# Point mutations in a nanobody modelled against a MIP18 family-like domain

The target is a bacterial MIP18 family-like domain-containing protein.

Target sequence: MSDKLPEEVIPLAESGGERQPEAKRTDGKSHVDSAPGDTTDLLKESVVAALKTVYDPEIPVNIYELGLIYNIIIDEDQNVHVDMTLTSPACPAAQELPAAARRSIEHIQEVKSAHIEIVFDPPWGPDKMSDVAKVELGFM

Starting nanobody (the binder, numbered sequentially): EVQLVESGGGLVQAGESLRLSCAASGSISDSNYQGWYRQPPGKQREGVAAIIAREPTIYAESVKGRFAISKANAKNTVYLQMNSLRPEDTAVYYCKVSTTDDRYWGQGTQVTVSS

Predicted complex (target, then binder):
């Protein structure tokens, strides 16, 4: 009996429409996620995965877990815009990290283009790091 | 190429203080990561404190309020002030410094806290 054996609400045919993408009960204001089953939602997961492959050259943590990514927006034409910060305004990697992040996103087949905007407000601090990053650095 | 030498370890009684120093053979002013790690007997190395970027610090939960990391760029030295020491702080303490090109570790200094 699977009147919904991965279906309706969802996977049947699914879920493409925006039939009611507001199954998001925990949304804050995040720009990262949208309703499940949305094509943009799947692409956003791929963008996050790509950013997790890019590492800070001095801090052995990927830039997503380090908390350098402030915003990810994917428009209807699959252009990706990312607001990214650096651990310091004088960071020697200020050119290389954004370029690496952009390339990692551009390698995603569905992505038409990627643009990285460097922002410094709010300033980065260790409180932006995820628990995963703290574990990788050996602090948890 | 930078070499790191830790000093200041030793045997102390619980409740006492020690200050560890990590002297670098070259400039550390451009490093974005300087930290202290420790390896307790029979356990894996764990983070103690770090300066990330130029000022922000992070501490292991077990040392917050008791330990303080600092640096003096003019002396190319990273410090760990350890107050209110406990037997469970017994470990070999290692200094780590990372730059864009390289990651450096010291040889370690023993800290033993007797009850």
């Amino acid at each position: 009996m699977s009147d919904k054996l991965p279906e309706e609400v969802i996977p049947l045919a699914e879920s493409g429409g925006e039939r009611q993408p507001e199954a998001k009960r925990t949304d804050g204001k995040s720009h990262v996620d949208s309703a499940p089953g949305d094509t943009t939602d799947l692409l956003k997961e791929s963008v996050v995965a790509a950013l997790k492959t890019v590492y800070d050259p001095e801090i052995p943590v990927n830039i997503y877990e380090l908390g350098l990514i402030y915003n990810i927006i994917i428009d209807e034409d699959q252009n990706v815009h990312v607001d990214m910060t650096l651990t310091s305004p004088a960071c020697p990697a200020a050119q290389e990290l954004p370029a690496a992040a952009r390339r990692s996103i551009e390698h995603i087949q569905e992505v038409k283009s990627a643009h990285i905007e460097i922002v410094f407000d709010p300033p980065w601090g260790p409180d932006k790091m995820s628990d995963v990053a703290k574990v990788e650095l050996g602090f948890m | 190429e930078v070499q790191l030498v830790e000093s200041g370890g030793g045997l102390v009684q619980a409740g006492e203080s020690l200050r560890l120093s990590c002297a670098a053979s070259g400039s550390i002013s451009d490093s974005n990561y300087q930290g202290w790690y420790r390896q307790p007997p029979g356990k894996q190395r764990e983070g103690v404190a770090a300066i990330i970027a130029r000022e922000p610090t992070i501490y292991a939960e077990s040392v917050k309020g008791r330990f303080a990391i600092s640096k003096a760029n003019a002396k190319n030295t990273v410090y760990l002030q350890m107050n209110s020491l406990r037997p469970e702080d017994t470990a070999v303490y290692y200094c780590k410094v990372s730059t864009t090109d390289d990651r450096y570790w010291g040889q370690g200094t023993q800290v033993t806290v007797s009850s």

All structures and binding changes described here are computed predictions, not measurements.

## 1. Ile58Ser

In the starting design, which serves as the first template, binder Ile58 in CDR2 packs against target Lys134 and Phe139. Replacing it with serine is predicted to destabilize the complex severely, and the template is kept. The mutant has no reliable pose to inspect, but a small polar side chain probably cannot replace isoleucine's hydrophobic packing.

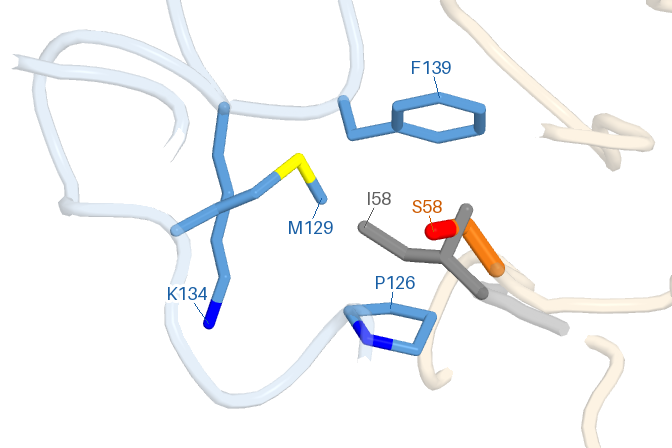
Ile58Ser near target Lys134 and Phe139, with the old side chain gray, the new one orange and target residues blue. In every panel, a dashed line is a polar contact in that particular model; the text goes by what most predictions agree on, which may be fewer bonds.

## 2. Arg103Gln

Binder Arg103 in CDR3 only grazes target Asp56, Pro57 and Pro60. With glutamine, predicted binding is stronger, and this mutant becomes the template. Gln103 merely brushes target Pro60, but binder Pro56 gains packing on target Gly125, and binder Thr100 on target Glu58. Removing a long, charged side chain that makes little contact may let the loops settle.

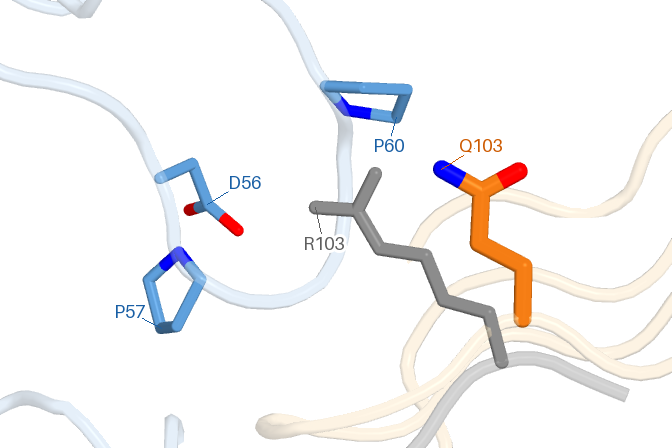
Arg103Gln beside target Asp56, Pro57 and Pro60.

## 3. Ser98Gly

Binder Ser98 in CDR3 packs on target Glu58 and hydrogen-bonds to its backbone. Glycine leaves predicted binding essentially unchanged and is not adopted. Gly98 hardly reaches the target, but binder Gln103 now bonds to the same backbone and packs on target Pro60, which may compensate.

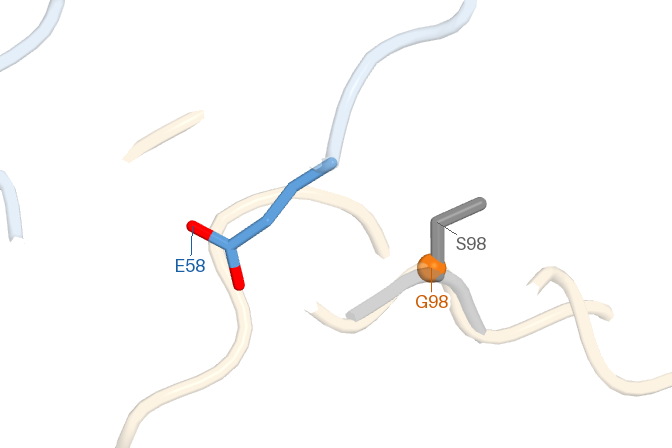
Ser98Gly at target Glu58, with the old binder laid onto the new pose.

## 4. Thr99Lys

Binder Thr99 in CDR3 lies in marginal contact with target Pro57 and Glu58. Lysine makes no clear difference to predicted binding, so the template stands. Lys99 only skims target Glu58. Binder Thr100 trades its packing on that glutamate for a hydrogen bond from its own backbone, while binder Pro56 loses target Gly125. These changes may roughly cancel.

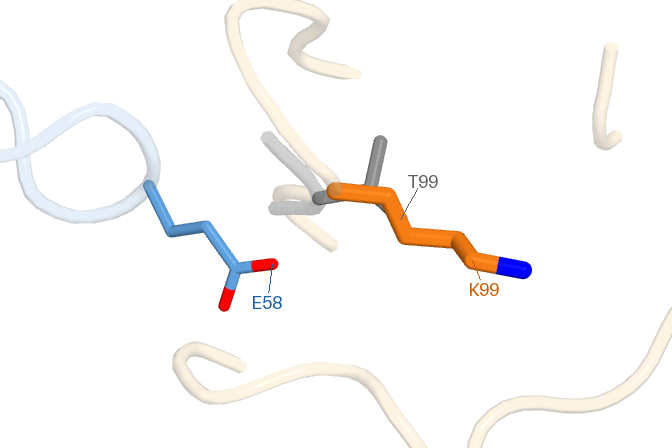
Thr99Lys near target Glu58.

## 5. Ser31Asp

Binder Ser31 in CDR1 makes slight contact with target Glu58. Aspartate is predicted to destabilize the complex and is discarded. Asp31 packs on target Pro92, and some packing appears elsewhere, but neighbouring binder Asn32 loses both hydrogen bonds to target Glu58 and its packing there. That loss is the likely cost, possibly aggravated by repulsion between the two acids.

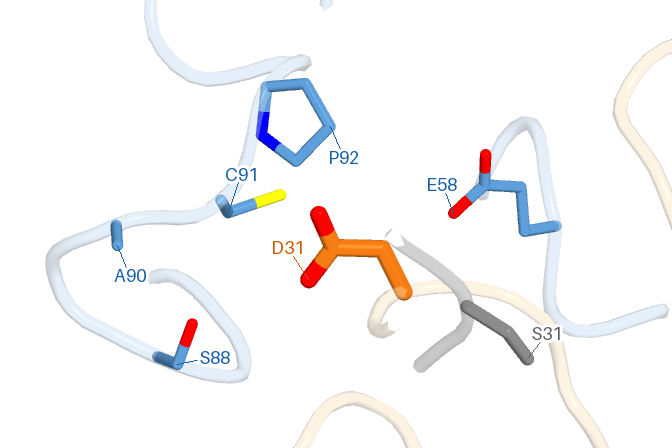
Ser31Asp with target Glu58 and Pro92.

## 6. Ser31Asn

The same binder serine, at the edge of target Glu58, now becomes asparagine. Predicted binding is weaker, and Ser31 stays. Asn31 packs on target Glu58 and Pro92, but the pose shifts and binder Asn32 loses its backbone hydrogen bond and packing with the glutamate. Since asparagine is neutral, charge alone cannot explain both results at position 31. A larger side chain seems to displace Asn32.

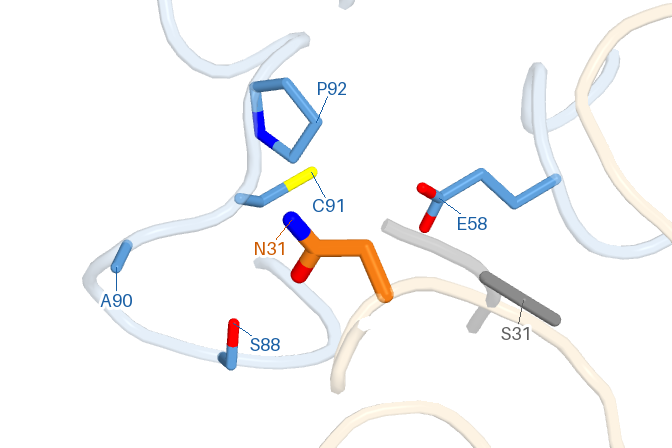
Ser31Asn with target Glu58 and Pro92, the old binder laid onto the new pose.

## 7. Gln103Trp

Binder Gln103 lightly touches target Pro60. The change to tryptophan is predicted to destabilize the complex and is not retained. Trp103 packs on target Glu58 and Pro60, but binder Tyr33 loses target Ile59, binder Pro56 loses target Gly125, and binder Ser98 loses its hydrogen bond. The bulky ring appears to gain its contacts at the expense of others.

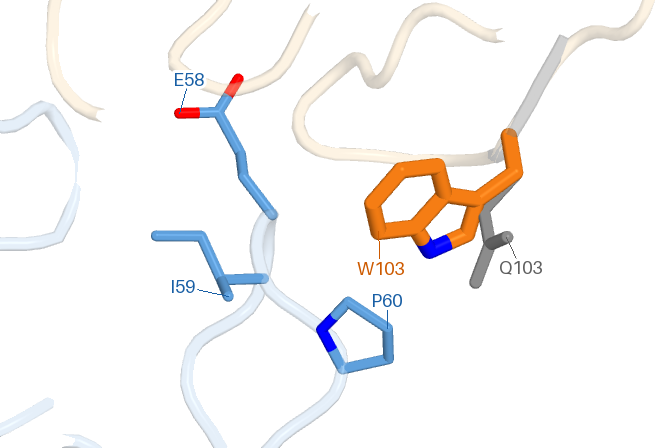
Gln103Trp against target Glu58, Ile59 and Pro60.

## 8. Tyr33Trp

Binder Tyr33 in CDR1 packs on target Ile59 and Leu137. Predicted binding weakens with tryptophan, so tyrosine remains. Trp33 keeps target Leu137 but exchanges Ile59 for Phe139. Target Glu58 also loses its hydrogen bond from the binder Asn32 backbone and its contacts with binder Ser98. The larger ring probably unseats the target loop carrying Glu58 and Ile59.

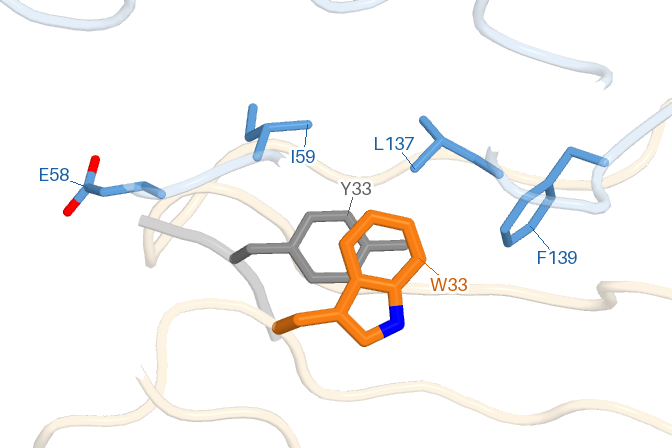
Tyr33Trp among target Glu58, Ile59, Leu137 and Phe139.

## 9. Arg54Val

Binder Arg54 in CDR2 has no persistent target contact. The valine mutant is predicted to bind about as well as the template, which is kept. Val54 makes no lasting contact either, suggesting that this position contributes little. The loss of binder Asn32's side-chain hydrogen bond and of binder Pro56's packing on target Gly125 carries no evident penalty.

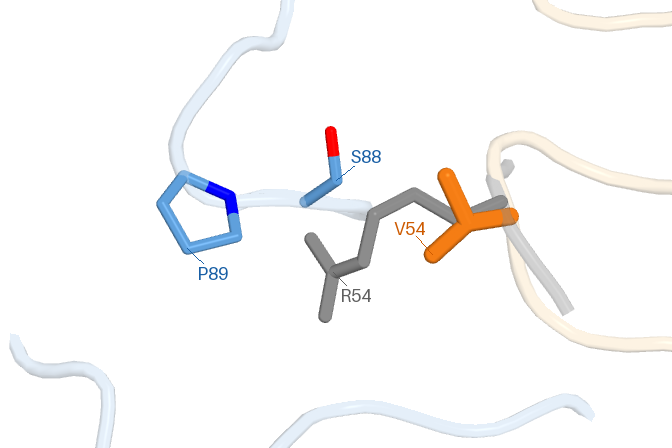
Arg54Val with target Ser88 and Pro89.

## 10. Pro56Asn

Binder Pro56 in CDR2 rests on target Gly125 and Pro126. Asparagine is predicted to stabilize the complex and joins Gln103 in the template. Asn56 packs only on target Pro126, but binder Ala53 gains target Trp124, and binder Ile58 gains target Pro126 and Met129. Releasing proline's backbone constraint may let CDR2 fit this hydrophobic surface more closely.

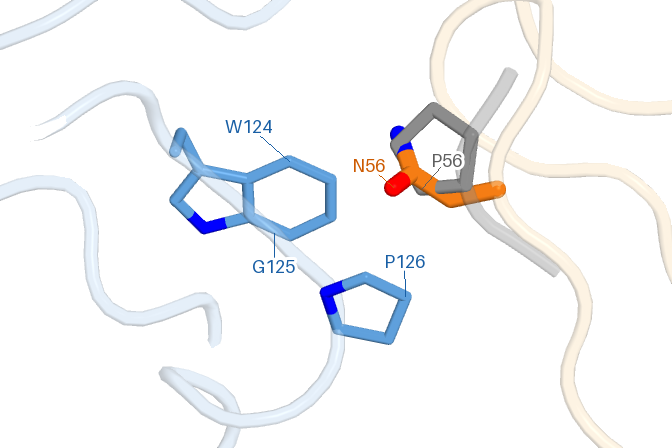
Pro56Asn beside target Trp124, Gly125 and Pro126.

## 11. Ser98Arg

In the new template, binder Ser98 still packs on target Glu58 and bonds to its backbone. With arginine, predicted binding is weaker, and the mutation is dropped. Arg98 preserves both interactions and adds target Pro60, while binder Thr100 loses packing on target Glu58 and binder Gln103 on target Pro60. Arginine may compete with its neighbours, although the contacts do not fully explain the result.

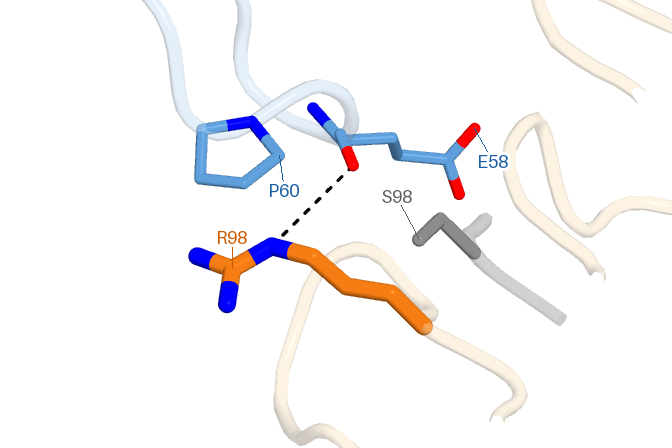
Ser98Arg at target Glu58 and Pro60.

## 12. Thr100Lys

Binder Thr100 in CDR3 packs on target Glu58 and Ala93. Lysine has a neutral effect on predicted binding and is not carried forward. Lys100 packs on target Glu58 and bonds to it through its own backbone, but the Ala93 contact disappears, as does binder Gln103's packing on target Pro60. The positive charge seems to bring no net benefit.

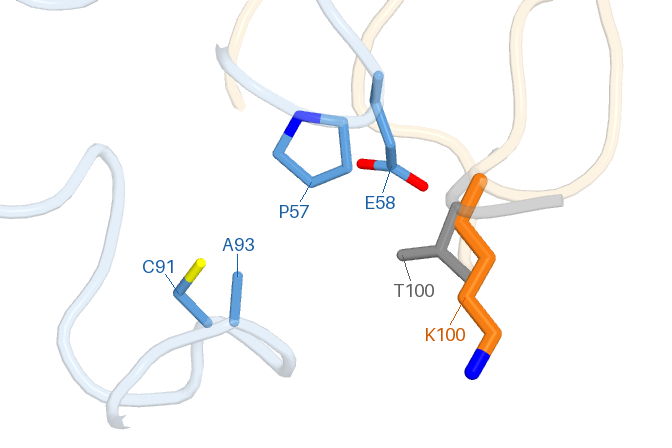
Thr100Lys near target Glu58 and Ala93.

## 13. Asn32Val

Binder Asn32 in CDR1 packs on target Glu58 and hydrogen-bonds to it through both backbone and side chain. Valine is predicted to destabilize the complex, leaving the template as it is. Val32 keeps only the packing, and binder Ser98, Thr100 and Gln103 each lose an interaction. A branched, nonpolar side chain probably makes a poor partner for the glutamate and disturbs the network around it.

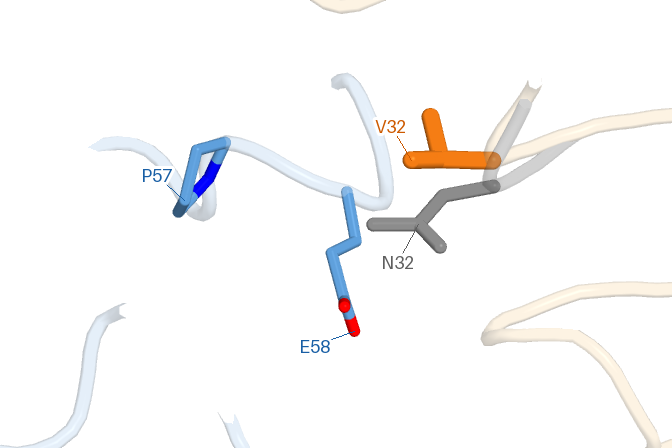
Asn32Val by target Pro57 and Glu58, with the old binder laid onto the new pose.

## 14. Ala53His

Binder Ala53 in CDR2 sits against target Thr87 and Trp124. Histidine weakens predicted binding and is set aside. His53 keeps target Thr87 and reaches Ser88 but loses Trp124. The ring is probably too large for the space that the methyl group fills.

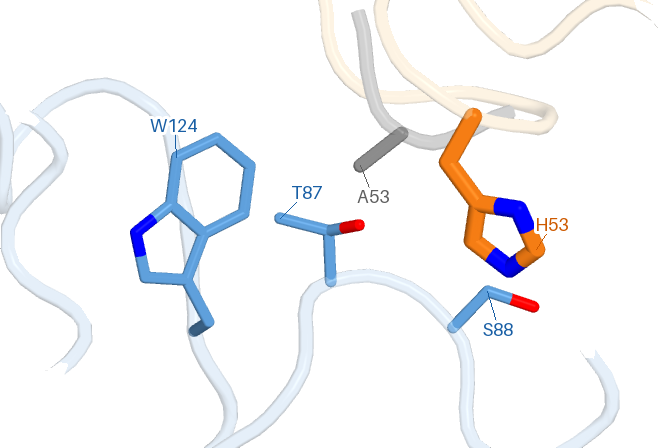
Ala53His with target Thr87, Ser88 and Trp124.

## 15. Ser98Tyr

Binder Ser98, with its packing and hydrogen bond at target Glu58, becomes tyrosine. Predicted binding holds about level, and serine is retained. Tyr98 forgoes the bond but packs along target Glu58, Ile59 and Pro60, and binder Ser31 gains a hydrogen bond to the glutamate. Binder Asn32, Tyr33 and Gln103 each lose packing, which may offset these gains. Size alone therefore seems not to explain the arginine result.

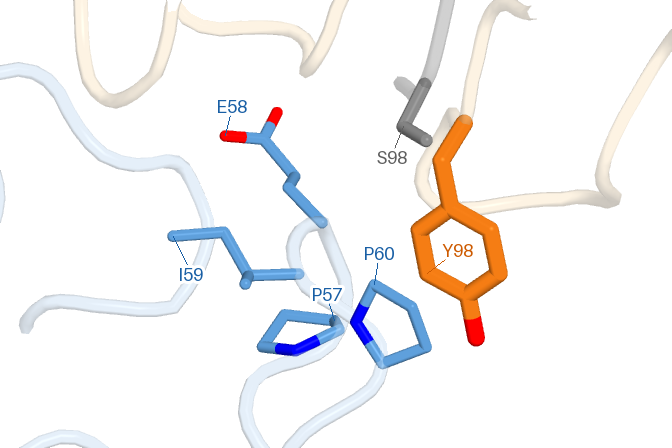
Ser98Tyr along target Glu58, Ile59 and Pro60.

## 16. Ile52Leu

Binder Ile52 in CDR2 packs on target Ile59, Trp124 and Met129. Its isomer leucine is predicted to destabilize the complex and is not adopted. Leu52 keeps target Trp124 and gains Pro126 but loses Ile59 and Met129, and binder Ala53 also loses its tryptophan contact. Shape appears to matter here as well as hydrophobicity.

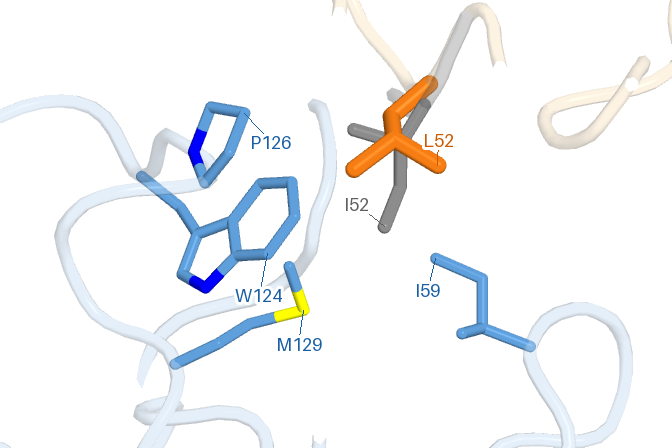
Ile52Leu among target Ile59, Trp124, Pro126 and Met129.

## 17. Asn56Lys

Binder Asn56 packs on target Pro126. For the lysine mutant, predicted binding is weaker, so asparagine stays. Lys56 spreads over target Trp124, Gly125 and Pro126, while binder Ile52 loses target Met129. Lysine also lacks proline's constraint, but its length and charge may prevent the close fit that asparagine allows.

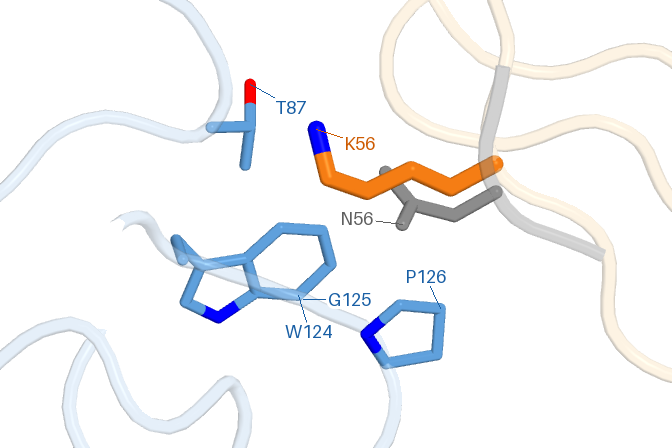
Asn56Lys across target Trp124, Gly125 and Pro126.

## 18. Thr99Lys

Binder Thr99, which just brushes target Pro57 and Glu58, again becomes lysine, now in the template carrying Asn56. The mutation is predicted to stabilize the complex and is adopted. Lys99 still scarcely touches target Glu58. Binder Thr100 loses its packing there, but binder Asp101 gains a backbone-to-backbone hydrogen bond with target Pro57, so the benefit probably comes from repositioning CDR3. The contacts do not show why the effect differs from mutant 4.

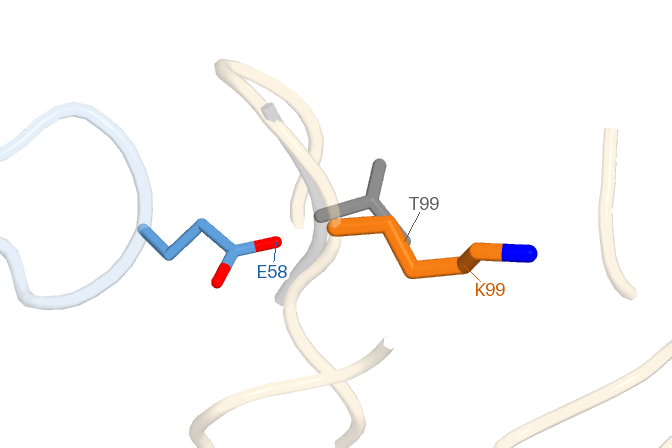
Thr99Lys near target Glu58, in the template carrying Asn56.

## The best design and what the predictions favor

The best design is Pro56Asn + Thr99Lys + Arg103Gln. Its interface is modelled with confidence, and its predicted binding is much stronger than that of the starting nanobody.

Final sequence: EVQLVESGGGLVQAGESLRLSCAASGSISDSNYQGWYRQPPGKQREGVAAIIARENTIYAESVKGRFAISKANAKNTVYLQMNSLRPEDTAVYYCKVSKTDDQYWGQGTQVTVSS

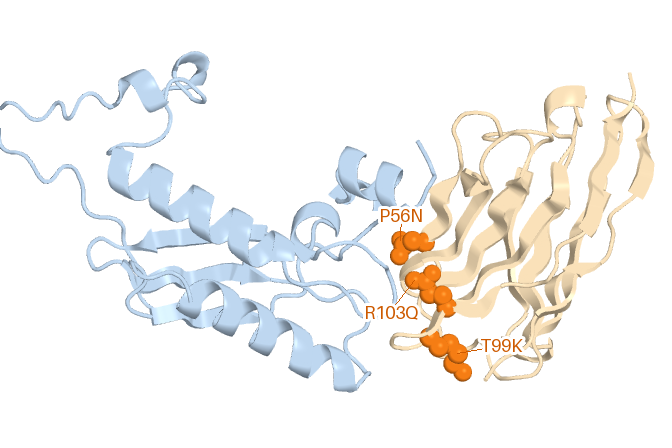
The final complex, with the target pale blue, the binder pale orange and the side chains that differ from the start as orange spheres.

The predictions favor a binder that surrounds target Glu58 with hydrogen bonds, supplied here by binder Asn32, Ser98 and the Thr100 backbone, with binder Asp101 bonding to the adjacent target Pro57. Binder position 32 prefers polar asparagine to valine, and position 31 is best left as a small serine. Position 98 also tolerates glycine and tyrosine. Position 103 favors glutamine over arginine or tryptophan, and lysine at 99 helps in the template carrying Asn56.

The target's hydrophobic surface, formed by Ile59, Trp124, Pro126, Met129, Leu137 and Phe139, favors closely fitting side chains: binder Tyr33, Ile52, a small Ala53 and above all Ile58, with a compact Asn56 alongside. Binder Tyr37 and Gly47 bond to the backbone of target Leu137 and Gly138, and binder Ala50 packs on target Phe139, though these three framework and CDR2 positions are untested.

The changes to avoid are a small polar residue at binder position 58, leucine at 52, extra bulk at 31, 33 or 53, lysine at 56 and arginine at 98. Larger side chains often gain contacts of their own while costing those of their neighbours, whereas each adopted mutation adds its new contacts through other binder residues.